User: The target is a DUF2383 domain-containing protein: MINDVELLQDICESSEMGRDSIMHVIKLTDDPGFRKTLETQLTEFANMYDTADKMLQERGSRPSSIGPVAKAASYVTATMKTLKENTPSCIAEMMIQGSTMGITKLTRQLNEYDGSDDSAARLAQKQLKTEQANIDEMKKFL
The starting design is a 66-residue minibinder: SKAEEDAPEMLEIAKTFIAMAREQLVEKGDVRKADFALDLAIEVLDDVVRLIEEDREERARRGEPN

Predicted starting complex, target first:
């Protein structure tokens, strides 16, 4: 079982990863429509992070982050693929894979959630819905 | 310490990005992709510095070392 603080911290970690991933890949594409889609999703992740961070502050807590080795290592494979091919289609594929992993992880955490705070659960559900919508938008560029 | 465990592995990751950048620049002639890989290497190196600084501050707050 996990509590509301742990759930909110996981939302912060996921949103930070999503935001940081977009900040890196947007530099490699000039396609205006694809860049606009990436900027929209960047804003969504930034807003989700800020919301979860604010809720953590209200609970006397703060965001956790993934360990620095795991963070750096997570970009190696994505970078190798992006350097090989940086088309909107290739980047969209990697974004879909990342969002799918995020959905899987957050769903597992919600199943383990103790239900101590309905607002934390609602934010997690909003994140799942946003990630699913982001996948649908990315599919348009495959 | 956490920094002593993590910094060497992070440095190897930064070197991997530098090797990727060199390949893009020298073998592929792609300055933009080389710059992208270098930005990632620099970001990892900045994280190593921050990790070391945070470790030193943590130890100072605890009144260490022996």
């Amino acid at each position: 079982m996990i509590n509301d603080v742990e759930l909110l911290q996981d939302i912060c970690e996921s949103s930070e990863m999503g935001r940081d991933s977009i900040m890196h890949v947007i530099k490699l594409t000039d396609d205006p429509g694809f860049r606009k889609t990436l900027e929209t999703q960047l804003t969504e992740f930034a807003n989700m992070y800020d919301t979860a961070d604010k809720m953590l502050q209200e609970r006397g807590s703060r965001p956790s982050s993934i360990g620095p080795v795991a963070k750096a290592a997570s970009y190696v494979t994505a970078t190798m693929k992006t350097l090989k091919e940086n088309t909107p289609s290739c980047i969209a594929e990697m974004m879909i894979q990342g969002s799918t992993m995020g959905i899987t992880k957050l769903t597992r955490q919600l199943n383990e959630y103790d239900g101590s705070d309905d607002s934390a659960a609602r934010l997690a559900q909003k994140q799942l819905k946003t990630e699913q919508a982001n996948i649908d938008e990315m599919k348009k560029f495959l | 310490s956490k920094a002593e465990e993590d910094a060497p592995e992070m440095l190897e990751i930064a070197k991997t990005f530098i090797a990727m950048a060199r390949e893009q620049l020298v073998e592929k002639g792609d300055v933009r992709k080389a710059d992208f890989a270098l930005d990632l290497a620099i970001e990892v190196l900045d994280d190593v510095v921050r990790l070391i600084e945070e470790d030193r501050e943590e130890r100072a707050r605890r009144g260490e070392p022996n």
How does it sit?

Expert: Two helices lie against the target. On the first, M10, I13, F17 and M20 follow a largely nonpolar target stretch from P68 to L83. On the second, F36 and L40 meet target H24, while R32 and D39 form salt bridges with target D30 and K27. All structures and outcomes here are computed, with nothing measured in a lab.

User: What does F17->M do?

Expert: Predicted binding is about unchanged, so the swap is dropped. Methionine keeps the ring's contacts with target Y75 and V76 but loses target T79.

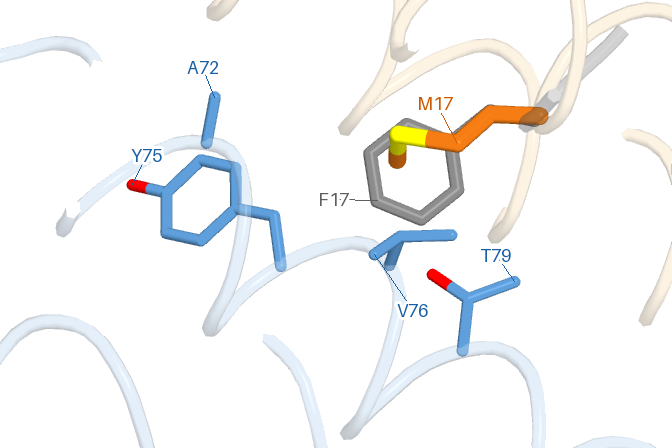
F17->M near target A72, Y75, V76 and T79, with the old side chain gray, the new orange and target residues blue. The close-ups each come from a single predicted structure, whose polar contacts are dashed; some don't hold up in repeat predictions, and the text doesn't count them.

User: And F17->I, F36->Y and L40->M together?

Expert: They are expected to help greatly, making this the best design so far. Y36 keeps target H24 and L28 and adds target K27, T79, T82 and L83. I17 and M40 both give up target T79, and M40 gains target Y75. Tyrosine plausibly suits this mixed polar and nonpolar patch, though no swap can be credited alone.

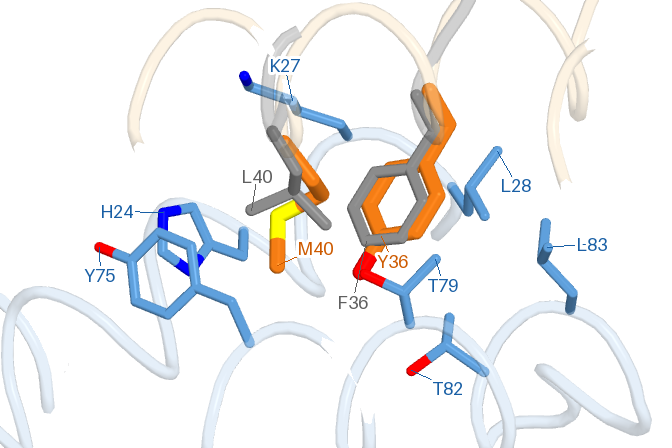
F36->Y and L40->M among target H24, L28, Y75, T79 and T82.

User: From there, A37->T, V44->T and L51->F?

Expert: Binding is predicted to weaken sharply, and no reliable placement emerges. V44 lies against target A72 and Y75, where a hydroxyl may be unwelcome, but the swaps at the lightly touching A37 and L51 could also matter.

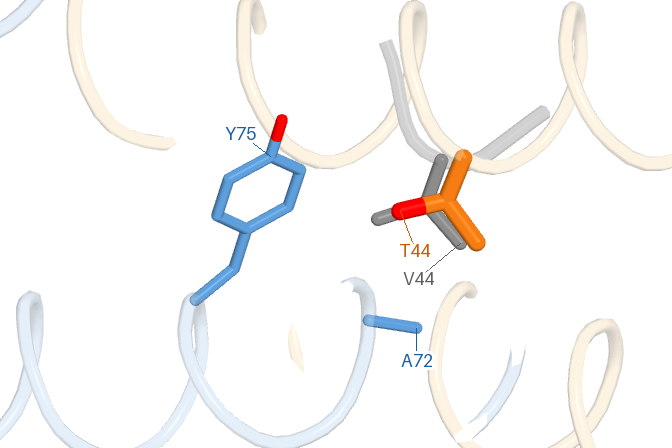
V44->T beside target A72 and Y75.

User: What about Q24->L?

Expert: It is expected to hurt badly. Either side chain touches target L83, although binder K33 moves its hydrogen bond from the backbone of target L83 to that of T82. That shift hardly explains so large a loss.

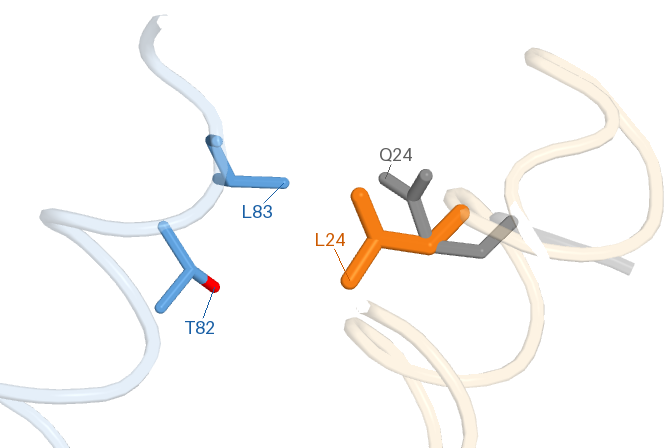
Q24->L beside target T82 and L83.

User: I17->V, M20->H and R32->G?

Expert: This design is predicted to weaken binding greatly, and its position is uncertain. The swaps shrink a side chain at target Y75 and V76, put a polar ring by target M80 and L83, and remove the salt bridge to target D30. Any could contribute.

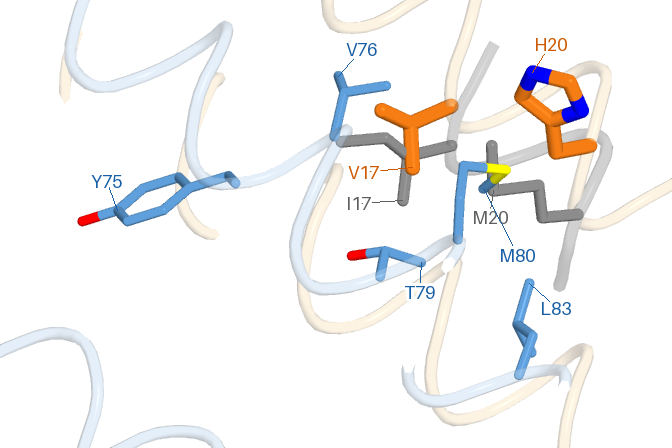
M20->H and I17->V near target Y75, V76, M80 and L83.

User: How does E43->L fare?

Expert: It is predicted to strengthen binding and is carried forward. Glutamate hydrogen-bonds to target H24 and Y75 and pairs with target K27. Leucine instead nestles against target D20, H24 and Y75, while binder D35 takes up the salt bridge. The two target rings may prefer a nonpolar neighbor to a partly buried charge.

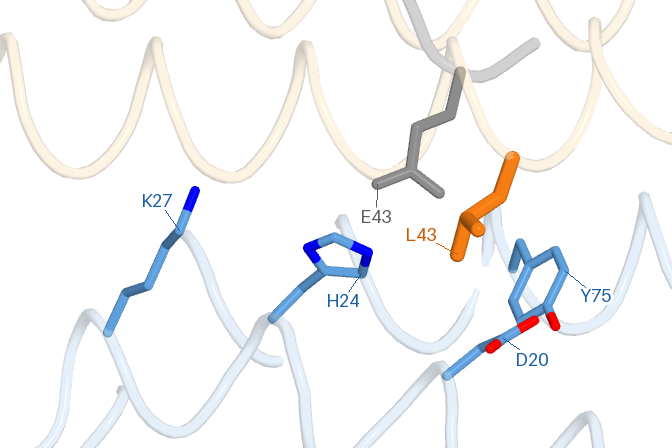
E43->L among target D20, H24, K27 and Y75.

User: D6->N, I13->R and R32->F?

Expert: Together they are expected to hurt severely, leaving no dependable pose. Arginine brings bulk and charge to I13's spot on target A72 and V76, and phenylalanine cannot replace R32's salt bridge. Neither effect is separable from changing D6, beside target P68 and V69.

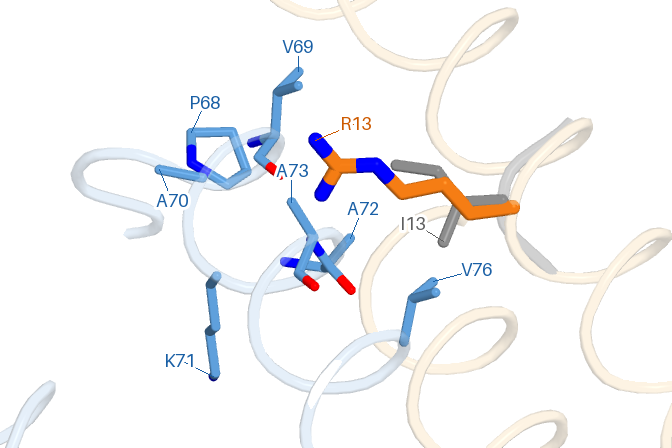
I13->R, overlaid on the earlier design's pose, near target V69, A72, A73 and V76.

User: A37->M alone?

Expert: A large weakening is predicted, with no trustworthy docked arrangement. Alanine sits against target L83, probably with too little room for a longer side chain.

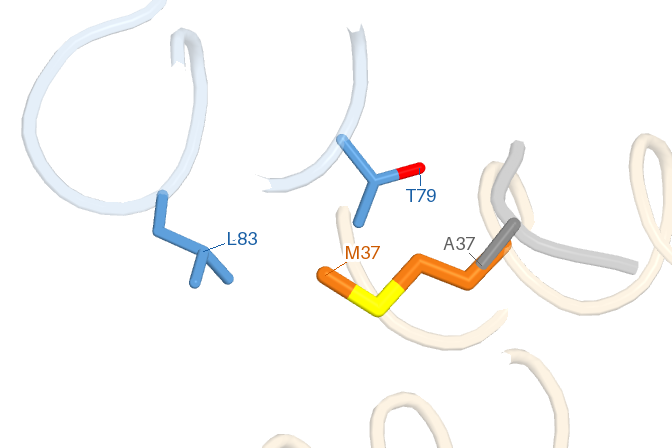
A37->M beside target T79 and L83.

User: What happens with Y36->E?

Expert: It is expected to hurt. Tyrosine spans target H24, V25, L28, T79 and T82, hydrogen-bonding to the last. Glutamate touches only target T82 and the binder shifts, suggesting that the ring helps seat it.

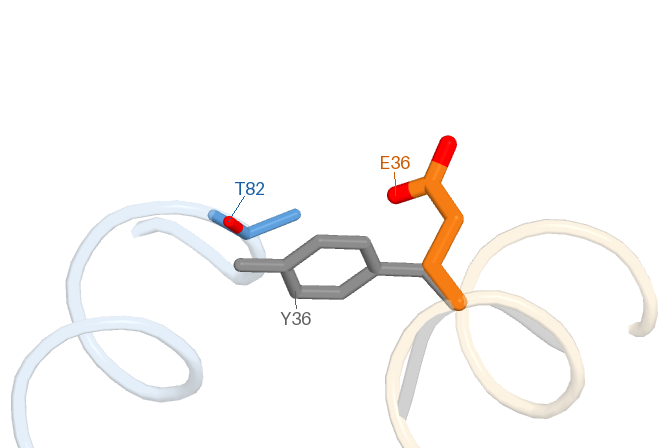
Y36->E beside target T82, with the old binder overlaid on the new pose.

User: M10->K, R32->H and K33->Q?

Expert: These are predicted to weaken binding substantially, and the placement becomes unclear. M10 covers target P68 and V69, likely a poor home for a charge. R32 and K33 hydrogen-bond to the target backbone at K27 and L83, which shorter replacements may not reach.

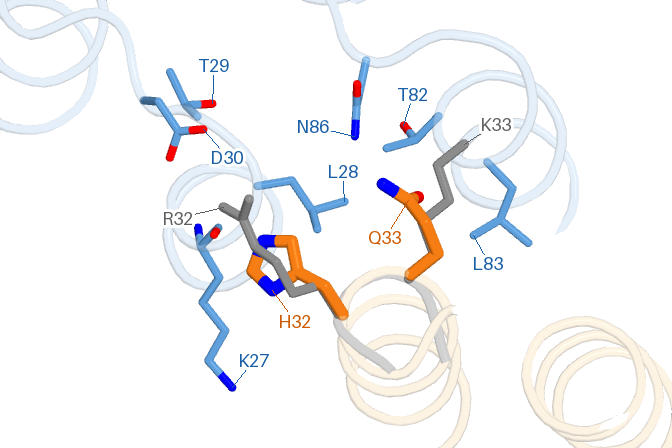
K33->Q and R32->H, overlaid on the earlier design's pose, near target K27, L28, D30 and L83.

User: And I17->V by itself?

Expert: It is expected to hurt considerably. One carbon smaller, valine keeps target V76 but no longer reaches target Y75. Binder Y36 also loses its hydrogen bond to target T82, so the disturbance may spread.

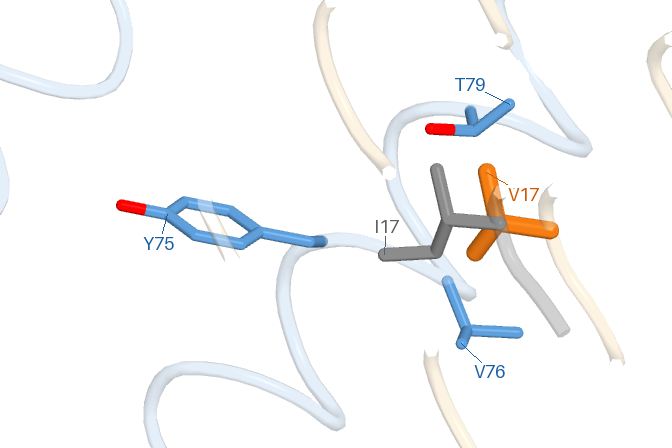
I17->V near target Y75, V76 and T79.

User: I17->L?

Expert: Again, binding is predicted to weaken greatly. Leucine trades target Y75 for T79, and the same Y36 hydrogen bond disappears. Since leucine and isoleucine match in size, shape seems to matter.

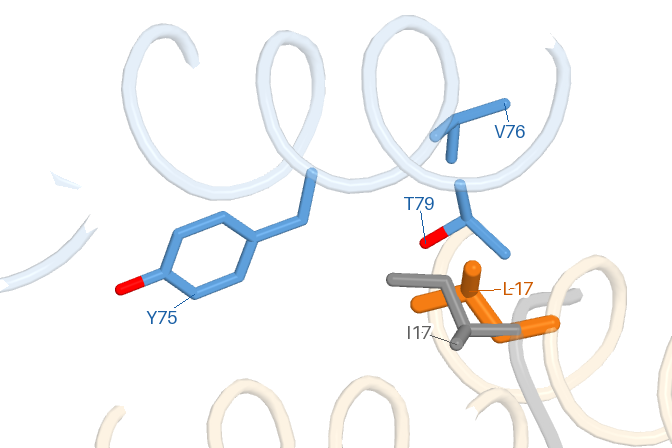
I17->L near target Y75, V76 and T79.

User: D39->Y, L51->F and E54->D?

Expert: The combination is expected to hurt heavily. Y39 reaches the backbone of target M23 but gives up aspartate's hydrogen bond to target H24 and salt bridge with target K27. F51 gains target P68, while the shorter D54 loses the hydrogen bond to target S65. The lost polar links may outweigh the gains.

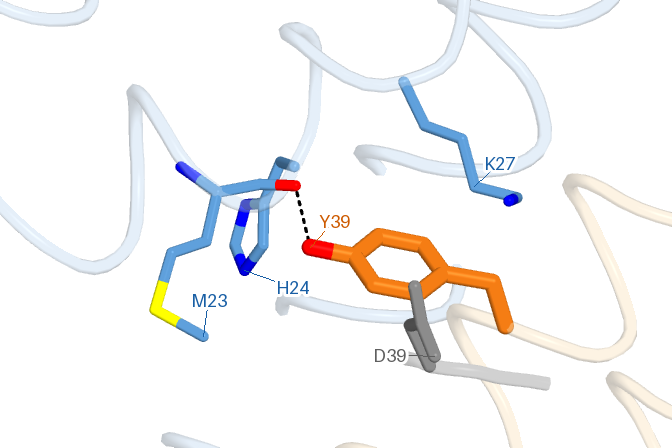
D39->Y beside target M23, H24 and K27.

User: K33->Q, D39->L and M40->L?

Expert: Much weaker binding is predicted, without a settled pose. L39 cannot make aspartate's polar links to target H24 and K27, but changing K33 at target L83 or M40 at target Y75 may share the blame.

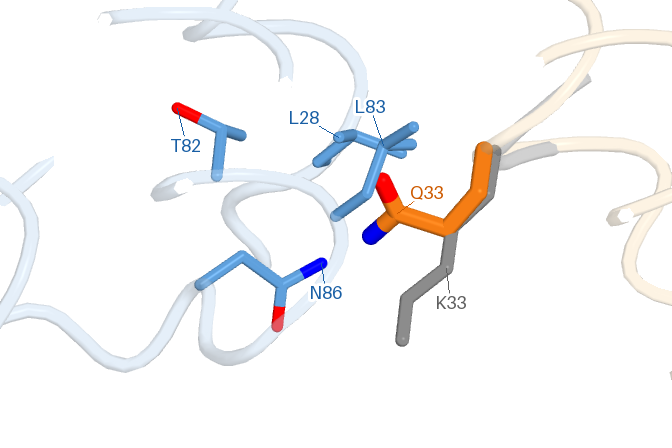
K33->Q, overlaid on the earlier design's pose, near target L28, T82, L83 and N86.

User: What about I17->M?

Expert: It is expected to help, and joins the best design so far. Methionine holds target Y75 and V76 as isoleucine does, while binder Y36 gains target L83 and binder M40 gains target H24. Its flexibility may let those neighbors settle. The earlier neutral result compares methionine with phenylalanine, in different surroundings.

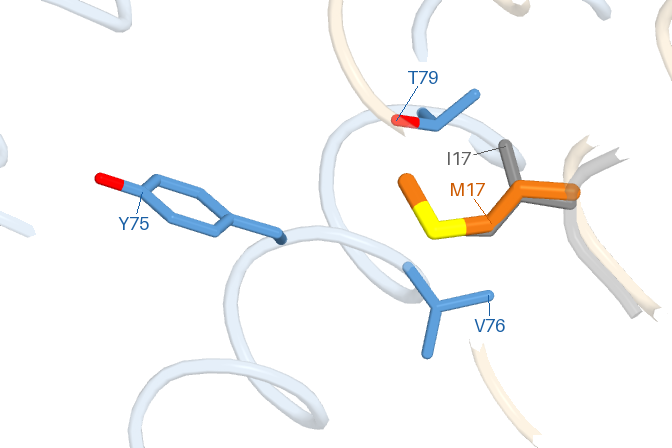
I17->M near target Y75, V76 and T79.

User: And D6->E?

Expert: That swap is predicted to weaken binding sharply. Both residues touch target P68 and V69, so local contacts don't explain it. Elsewhere, binder D35 and R50 lose their salt bridges with target K27 and E16.

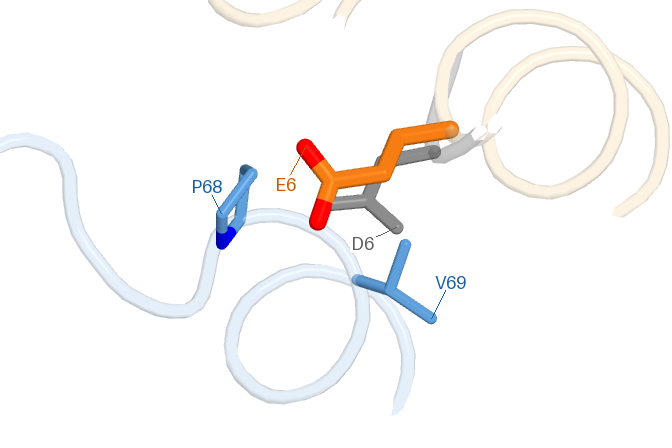
D6->E beside target P68 and V69.

User: Which design is best overall?

Expert: The one carrying F17->M, F36->Y, L40->M and E43->L: SKAEEDAPEMLEIAKTMIAMAREQLVEKGDVRKADYALDMAILVLDDVVRLIEEDREERARRGEPN
Its interface is confidently modelled, and its predicted binding is far stronger than the starting design's.

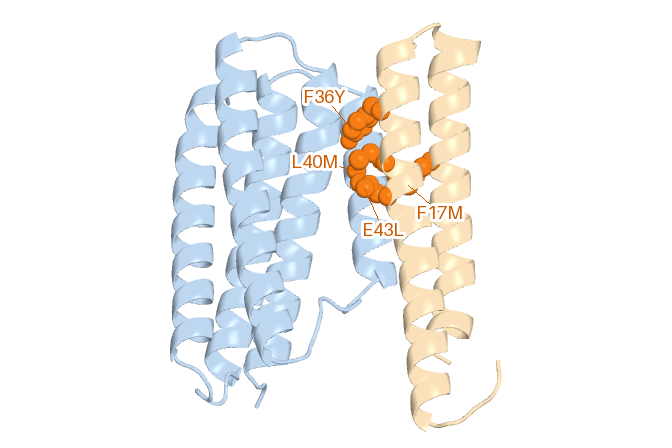
The whole final complex, target pale blue and binder pale orange, with side chains that differ from the start as orange spheres.

User: What does this target want from a binder?

Expert: The predictions favor a largely nonpolar center. Single swaps support methionine at binder position 17, reaching target Y75 and V76; tyrosine at 36, spanning target H24 to T82; leucine at 43, against target H24 and Y75; and a small residue at 37. They also favor keeping binder D6 and Q24, for less clear reasons.

Combined swaps suggest, less firmly, keeping binder M10, I13, M20, M40 and V44 nonpolar, bordered by R32, K33 and D39 for salt bridges and hydrogen bonds. The predictions disfavor charge in the center, bulk at 37, and valine or leucine at 17, where even a conservative swap loses touch with target Y75.